# Designing a minibinder for a stress-response A/B barrel protein

The surface this binder covers is mostly beta sheet, with an exposed strand edge, a patch of hydrophobic side chains and several arginines at one end. It belongs to the target, a stress-response A/B barrel domain-containing protein. The 71-residue minibinder pairs its first strand with that edge and lays its second helix across the patch.

Target sequence: MIRHVVFFSARDRADYDRIHDGLSLLAQIPHHRHFELGRNLQGDMISDAPVDIVVYAEFEDEAALAAYKAHPLYEESIRRVRPLRDQRIAADFTAS

Starting binder: SSLEELFEAFKAFAASAGNGSAEAMAEAVEEFLEELAEESGADSFKLTLEVDDDDGETITYEQTYTRKKKS

Modelled complex:
């Protein structure tokens, strides 16, 4: 199983909902076994908090992850989000 | 830890590029990612750090970490 975690910050908090909507496209991609978009889970956001949104997904194997990243909705999500987000940190890892 | 070394290199890079928000974000997520990798029993770990500099260019820093077998 592969775990995929992505952290985002917004350039402007006014765009939070637009970033969230762009990332929600990822939920429609069929290859993940689990998908979460942690929008308001950190509702007590400190004004200097560097993380606004978290994407968490699980994939059966690397082929499923590759198919997810190759899906047209993945590219479309990037296109919508990239001009609005400030920073993005991603991690992909496997459990033995 | 190798993950600590990766984050130290990234934070130094972000600081030299004048990107305090990338530095702060890396620091904020470092402990979480270390804990998540340990809890999952990760054998391999690919970290991708994308940061925008002051000129608006996106800089990608990518490293793969393979967990050593514990004694």

All structures and binding effects here are computed, and would need experiments to confirm them. Each variant makes substitutions in the working design, meaning the best binder so far, and is compared with it.

1. Q: What does F45L/E50R/D52Y do to the first strand? A: The variant is predicted to bind much more weakly and has no reliable pose. Beforehand, F45 rests on target A91 and F93, while E50 and D52 form salt bridges with target arginines. Removing both acids and adding a positive charge probably suits that basic patch poorly, though shrinking F45 may also matter.

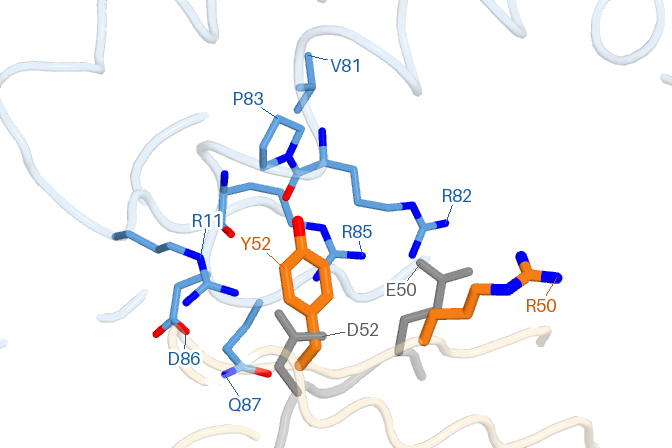
E50R/D52Y laid onto the earlier pose near target R11, R82 and R85, with old side chains gray, new ones orange and target residues blue. The close-ups each come from a single predicted structure, whose polar contacts are dashed; the description keeps to bonds found in a majority of the models.

2. Q: How does A42S/D43Y/F45M/T48D, in that strand and the preceding loop, fare? A: Predicted affinity decreases. In the working design, A42 and F45 touch target F93, and T48 pairs its backbone with target A90. The variant cannot be placed with confidence, so the cause stays unresolved.

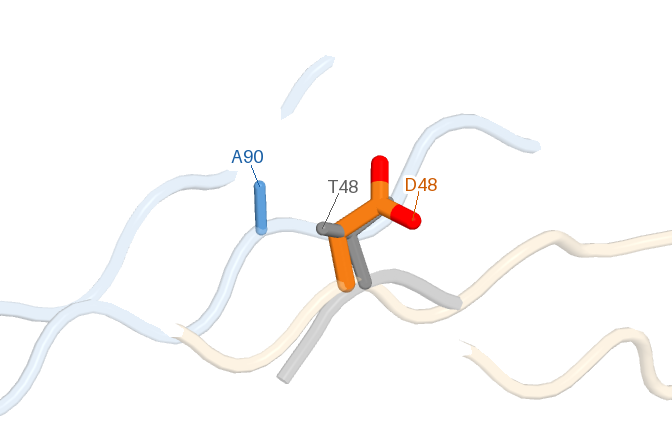
T48D beside target A90.

3. Q: What about S21A/S40A/S44K, in the second helix and first strand? A: These substitutions are predicted to stabilize the complex, and they are carried forward. A21 gains contact with target Q87. A40 keeps target F93, adding packing against A95 and a backbone hydrogen bond with S96, while binder K44 forms a salt bridge with target E62. Alanine's helix preference and the new charge pair could both contribute.

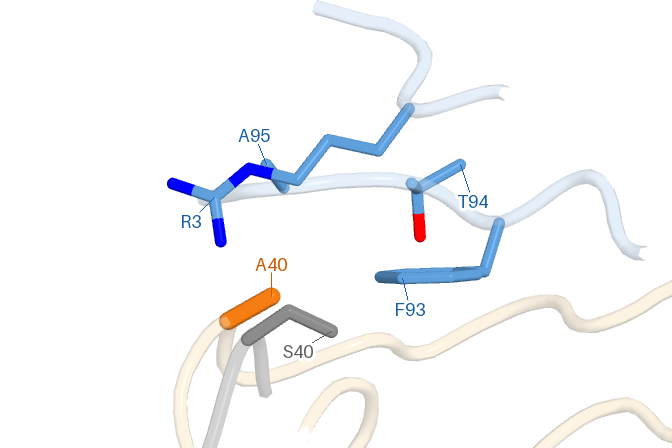
S40A near target F93 and A95.

4. Q: Does A22M/L36R/A42T/V51T change binding? A: Predicted affinity stays about the same, and the variant is set aside. The new threonines hydrogen-bond to target T94 and Q87. In the helix, R36 still lies against target F93, and M22 only grazes the surface. The added bonds may simply replace bonds to water.

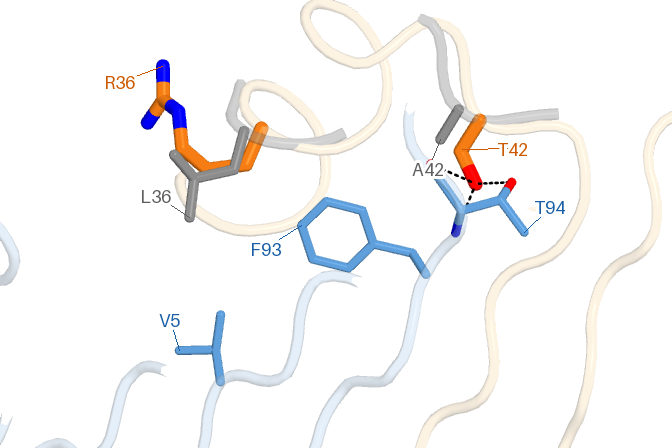
A42T/L36R near target V5, F93 and T94.

5. Q: What follows from L36Y/A37K/A40Q, late in the second helix? A: Predicted affinity decreases sharply, leaving no dependable pose. The original residues all sit by target F93, with A37 only brushing it. Three larger side chains may crowd this corner.

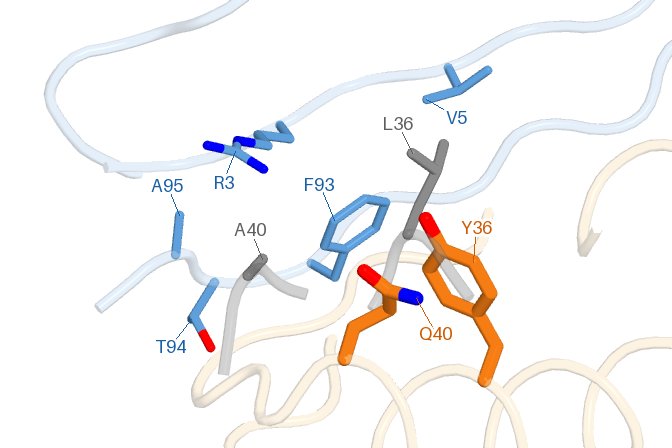
A40Q/L36Y laid onto the earlier pose near target R3, F93 and A95.

6. Q: How does the complex respond to L33A/D43Y/T58A? A: The variant is predicted to destabilize it greatly, and its placement is uncertain. Helix residue L33 normally covers target F7 and A91, loop residue D43 hydrogen-bonds to target T94, and T58 in the second strand skims target R82. Losing hydrophobic bulk or the aspartate's hydrogen bond could explain the drop.

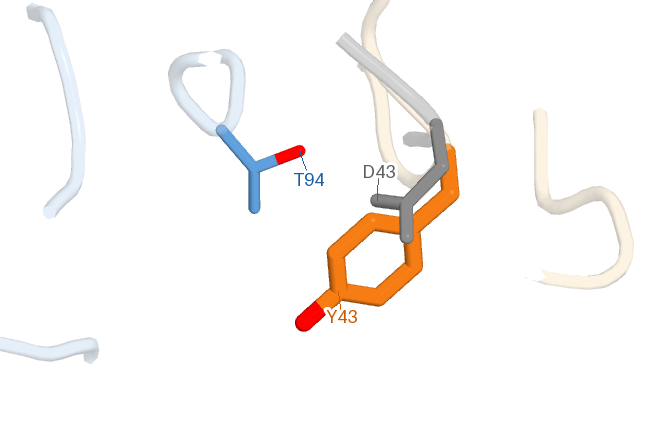
D43Y beside target T94.

7. Q: What does V51H do alone in the first strand? A: The binder is predicted to bind more tightly, so H51 joins the working design. Valine hardly reaches target Q87, whereas histidine packs against it, suggesting that the longer, polar side chain suits this spot. Elsewhere, binder L33 gains contact with target V5.

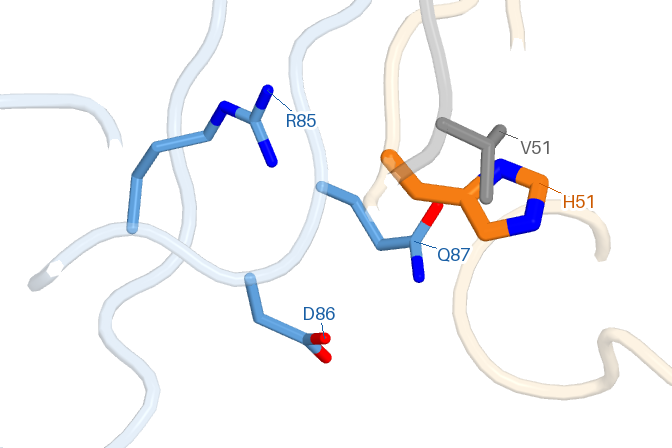
V51H near target R85, D86 and Q87.

8. Q: And A24Q, early in the second helix? A: Predicted affinity is essentially unchanged, and alanine stays. Both side chains only graze target P50, so glutamine's extra length appears to find nothing useful.

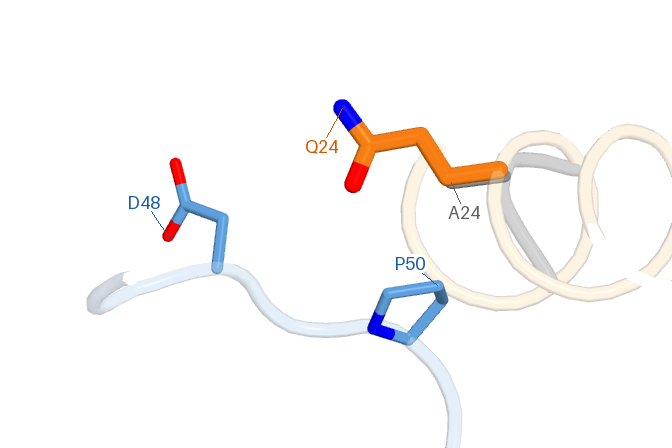
A24Q near target D48 and P50.

9. Q: What comes of A40F/D43T/K44Y/K46R, around the helix-to-strand turn? A: It is predicted to bind much more weakly. F40 reaches target R3 but gives up the contacts with target A95 and S96. Binder positions 43 and 44 lose their hydrogen bonds to target T94. R46 gains salt bridges with target E62 and D92, apparently too little to offset the disturbed turn.

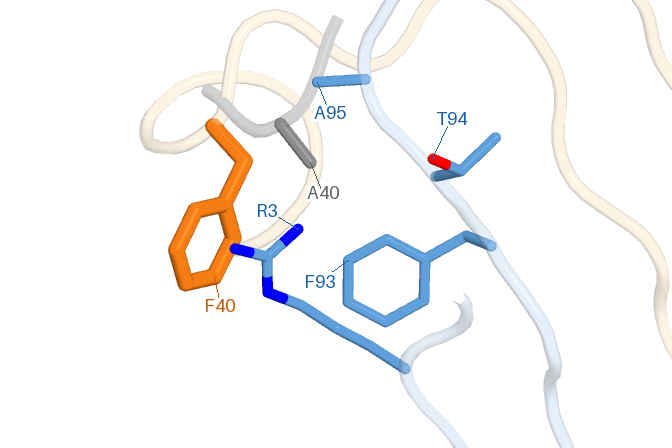
A40F among target R3, F93, T94 and A95.

10. Q: What is the effect of E35R, a charge reversal in the second helix? A: Predicted affinity holds level, and the substitution is not kept here. Neither side chain makes lasting contact with the target, which probably explains the indifference.

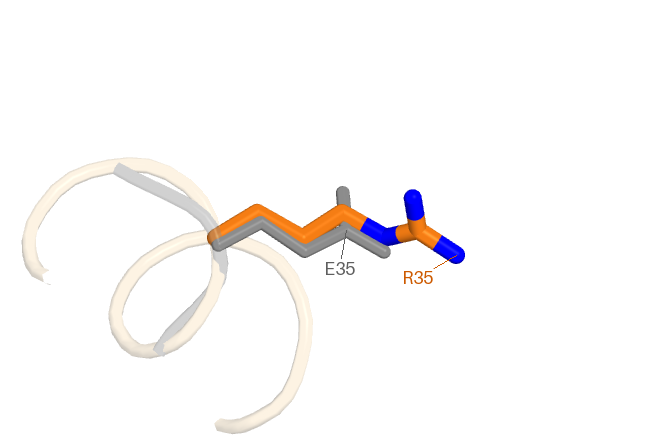
E35R, with no target residue close enough to draw.

11. Q: How does A15K/A24K/E35R/D52N, spanning both helices and the first strand, compare? A: Predicted affinity increases, and all four substitutions are kept. N52 trades salt bridges with target R11 and R85 for hydrogen bonds to R85 and the R82 backbone. Binder E50 shifts its salt bridging from target R88 to R82 and R85. Since K15, K24 and R35 make little or no contact, this rearrangement is a plausible cause, but D52N is never tested alone.

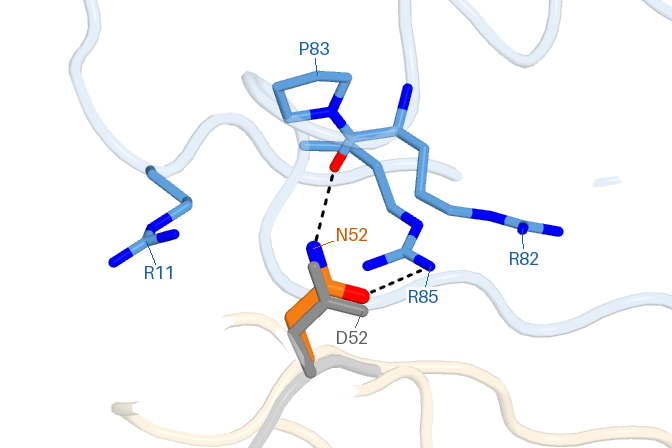
D52N near target R11, R82 and R85.

12. Q: Where does F10I/L49M/H51V/T58I lead? A: The variant is predicted to bind more weakly. In the first helix, I10 loses phenylalanine's contact with target I89, although M49 now reaches that residue. I58 still touches target R82, but V51 lets go of target Q87, and binder N52 loses its hydrogen bonds. Undoing V51H probably accounts for part of the decline.

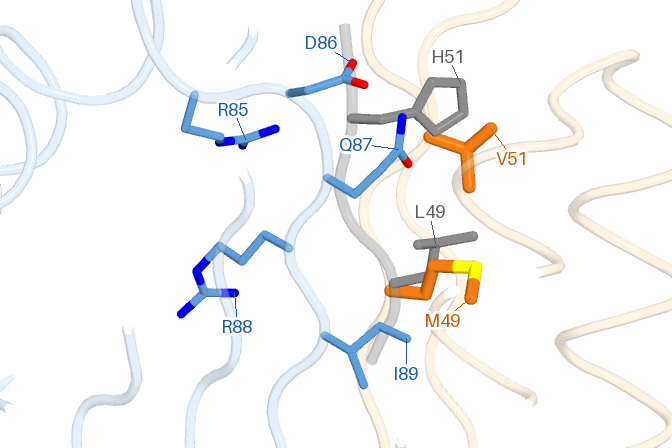
L49M/H51V along target Q87, R88 and I89.

13. Q: What happens with A42M/F45W/K46W/T58Y, in the loop and strands? A: These substitutions are predicted to destabilize the complex severely. The original residues pack against target F93, A91, D92 and R82. Every replacement is larger, so crowding is plausible, but there is no trustworthy pose to show where.

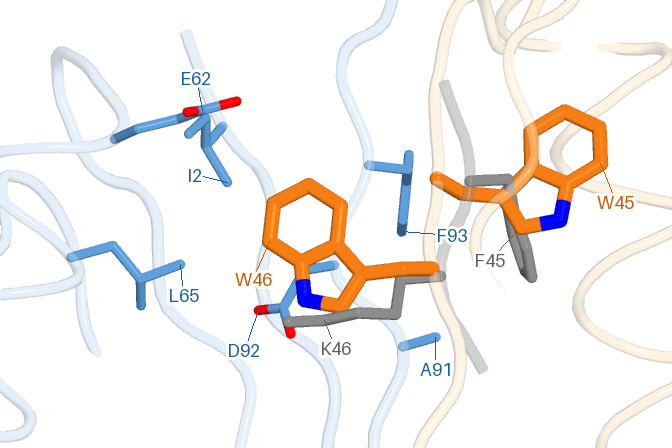
K46W/F45W near target E62, A91, D92 and F93.

14. Q: How about M25S/K44Y/F45S? A: Predicted affinity decreases steeply, and the binder shifts position. From the second helix, M25 nestles among target F7, F8, S9, P50, V51, Q87 and I89, while serine holds none of them. S45 keeps target F93 but loses A91, and binder Y44 retains its backbone bonds. Replacing two large hydrophobic side chains with small polar ones likely loosens the interface.

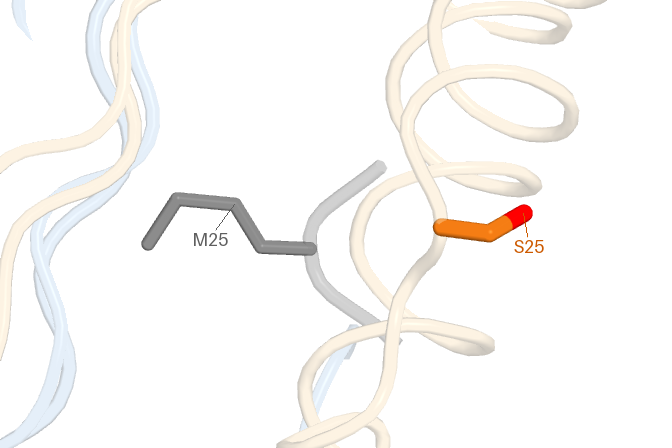
M25S with the old binder laid onto the new pose and no target residue close enough to draw.

15. Q: What does F10R/A26L/A37L/T58R bring? A: The binder is predicted to bind far more weakly. R10 loses contact with target I89, and R58 puts a positive charge beside target R82. The new helix leucines pack against target I89 and F93, but seemingly cannot make up for the missing ring and the charge repulsion.

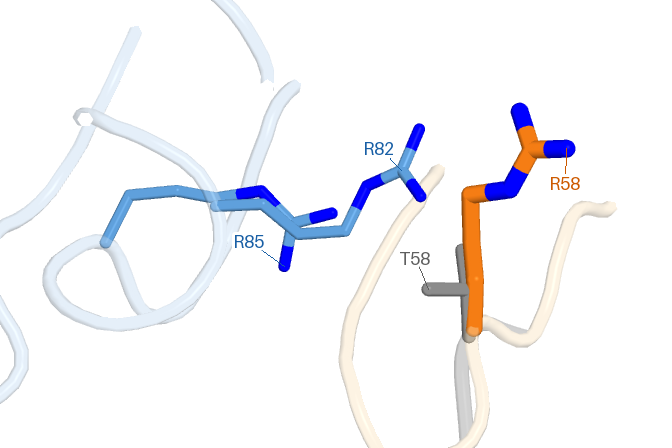
T58R near target R82 and R85.

16. Q: What results from E34R/L47M/L49M? A: Predicted affinity decreases greatly. In the first strand, L47 spans target I89 and A91, whereas both methionines settle on I89 alone. Helix position 34 stays out of contact, and binder F10, N19 and A21 lose their target contacts. Branched leucines may support the binder's packing better than flexible methionines.

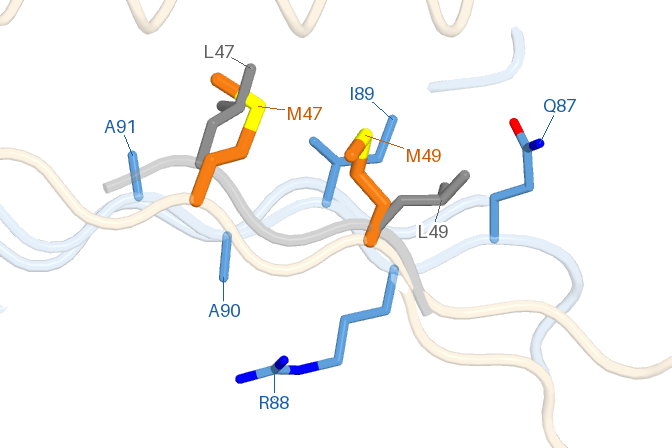
L47M/L49M along target Q87 through A91.

17. Q: How does F10I/V29A/A40N/L47M turn out? A: It is predicted to destabilize the complex substantially. Both I10 and M47 lose target I89, although A29 still touches target F7. N40 hydrogen-bonds to target R3 in place of alanine's contacts with target F93, A95 and S96. Losses at both ends of the hydrophobic patch probably add up.

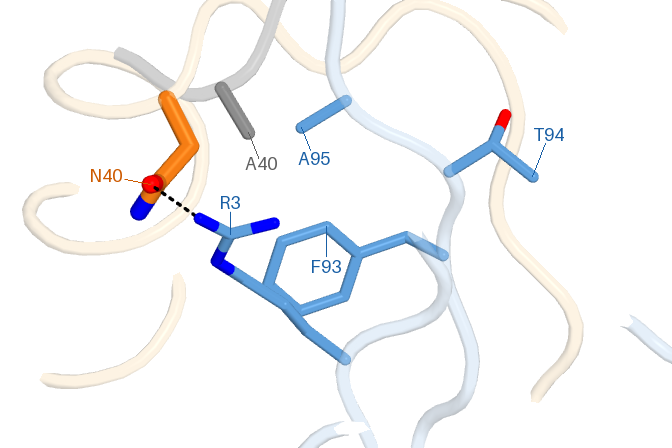
A40N near target R3, F93 and A95.

18. Q: Does D53M, in the first strand, alter binding? A: The variant is predicted to bind more weakly. Neither residue steadily touches the target, so direct contacts do not explain this. Binder H51 and T58 lose their packing with target Q87 and R82, suggesting an indirect effect.

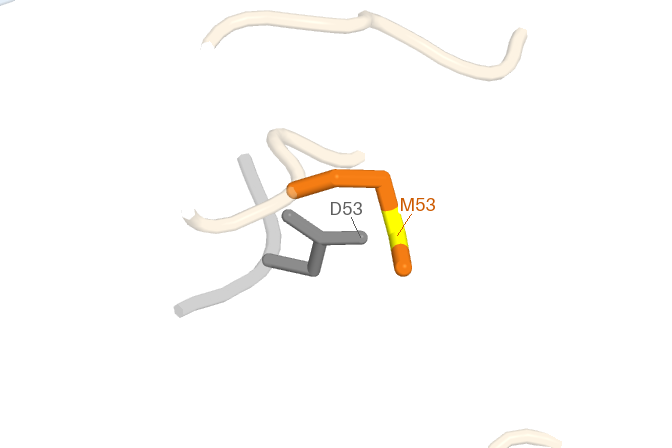
D53M, with no target residue within drawing range.

19. Q: What does L36K/D43E/H51V do across helix, loop and strand? A: Predicted affinity decreases. K36 only brushes target F93, where leucine packs against it. E43 keeps the backbone bond to target T94 but loses the side-chain one, and V51 again loses target Q87. Each loss may contribute.

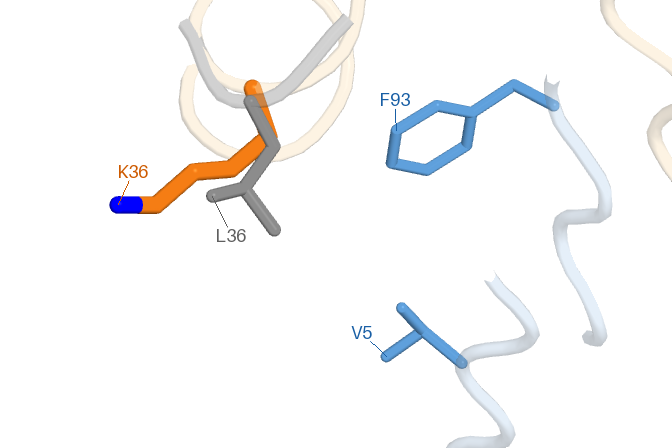
L36K beside target V5 and F93.

The best design overall is variant 11, which carries A15K/S21A/A24K/E35R/S40A/S44K/V51H/D52N. It is predicted to bind much more tightly than the starting binder, with a confidently modelled interface.

Final binder: SSLEELFEAFKAFAKSAGNGAAEKMAEAVEEFLERLAEEAGADKFKLTLEHNDDDGETITYEQTYTRKKKS

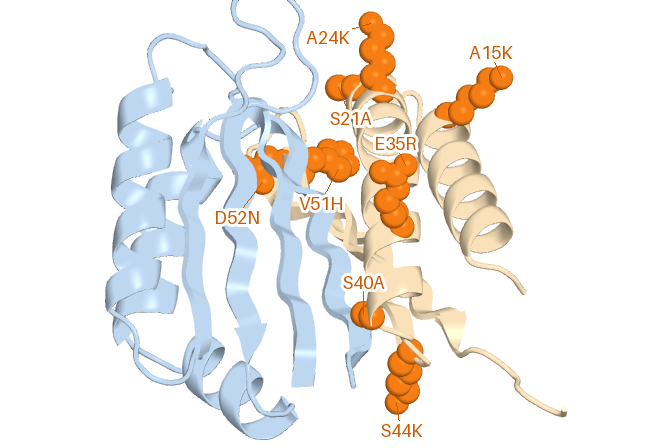
The final complex, with the target pale blue, the binder pale orange and side chains that differ from the start as orange spheres.

The predictions favor a binder strand whose backbone, at positions 44, 46, 48 and 50, pairs with target T94, D92, A90 and R88. Beside it, they favor hydrophobic cover: binder M25 in its pocket, V29, F32 and L33 over target F7, binder F10 and L47 on target I89, and binder F45 and a small A40 against target F93. At the polar margins, they favor binder D43 by target T94, binder H51 against target Q87, and binder E50 and N52 facing target R82 and R85. Only histidine's benefit is isolated by a single substitution.

The same predictions argue against bulky residues at binder position 40, shrinking the large hydrophobic side chains, placing arginine against the target's arginines, and swapping binder D53 for methionine. New contacts alone do not ensure a predicted gain, especially when established packing or hydrogen bonds are lost in exchange.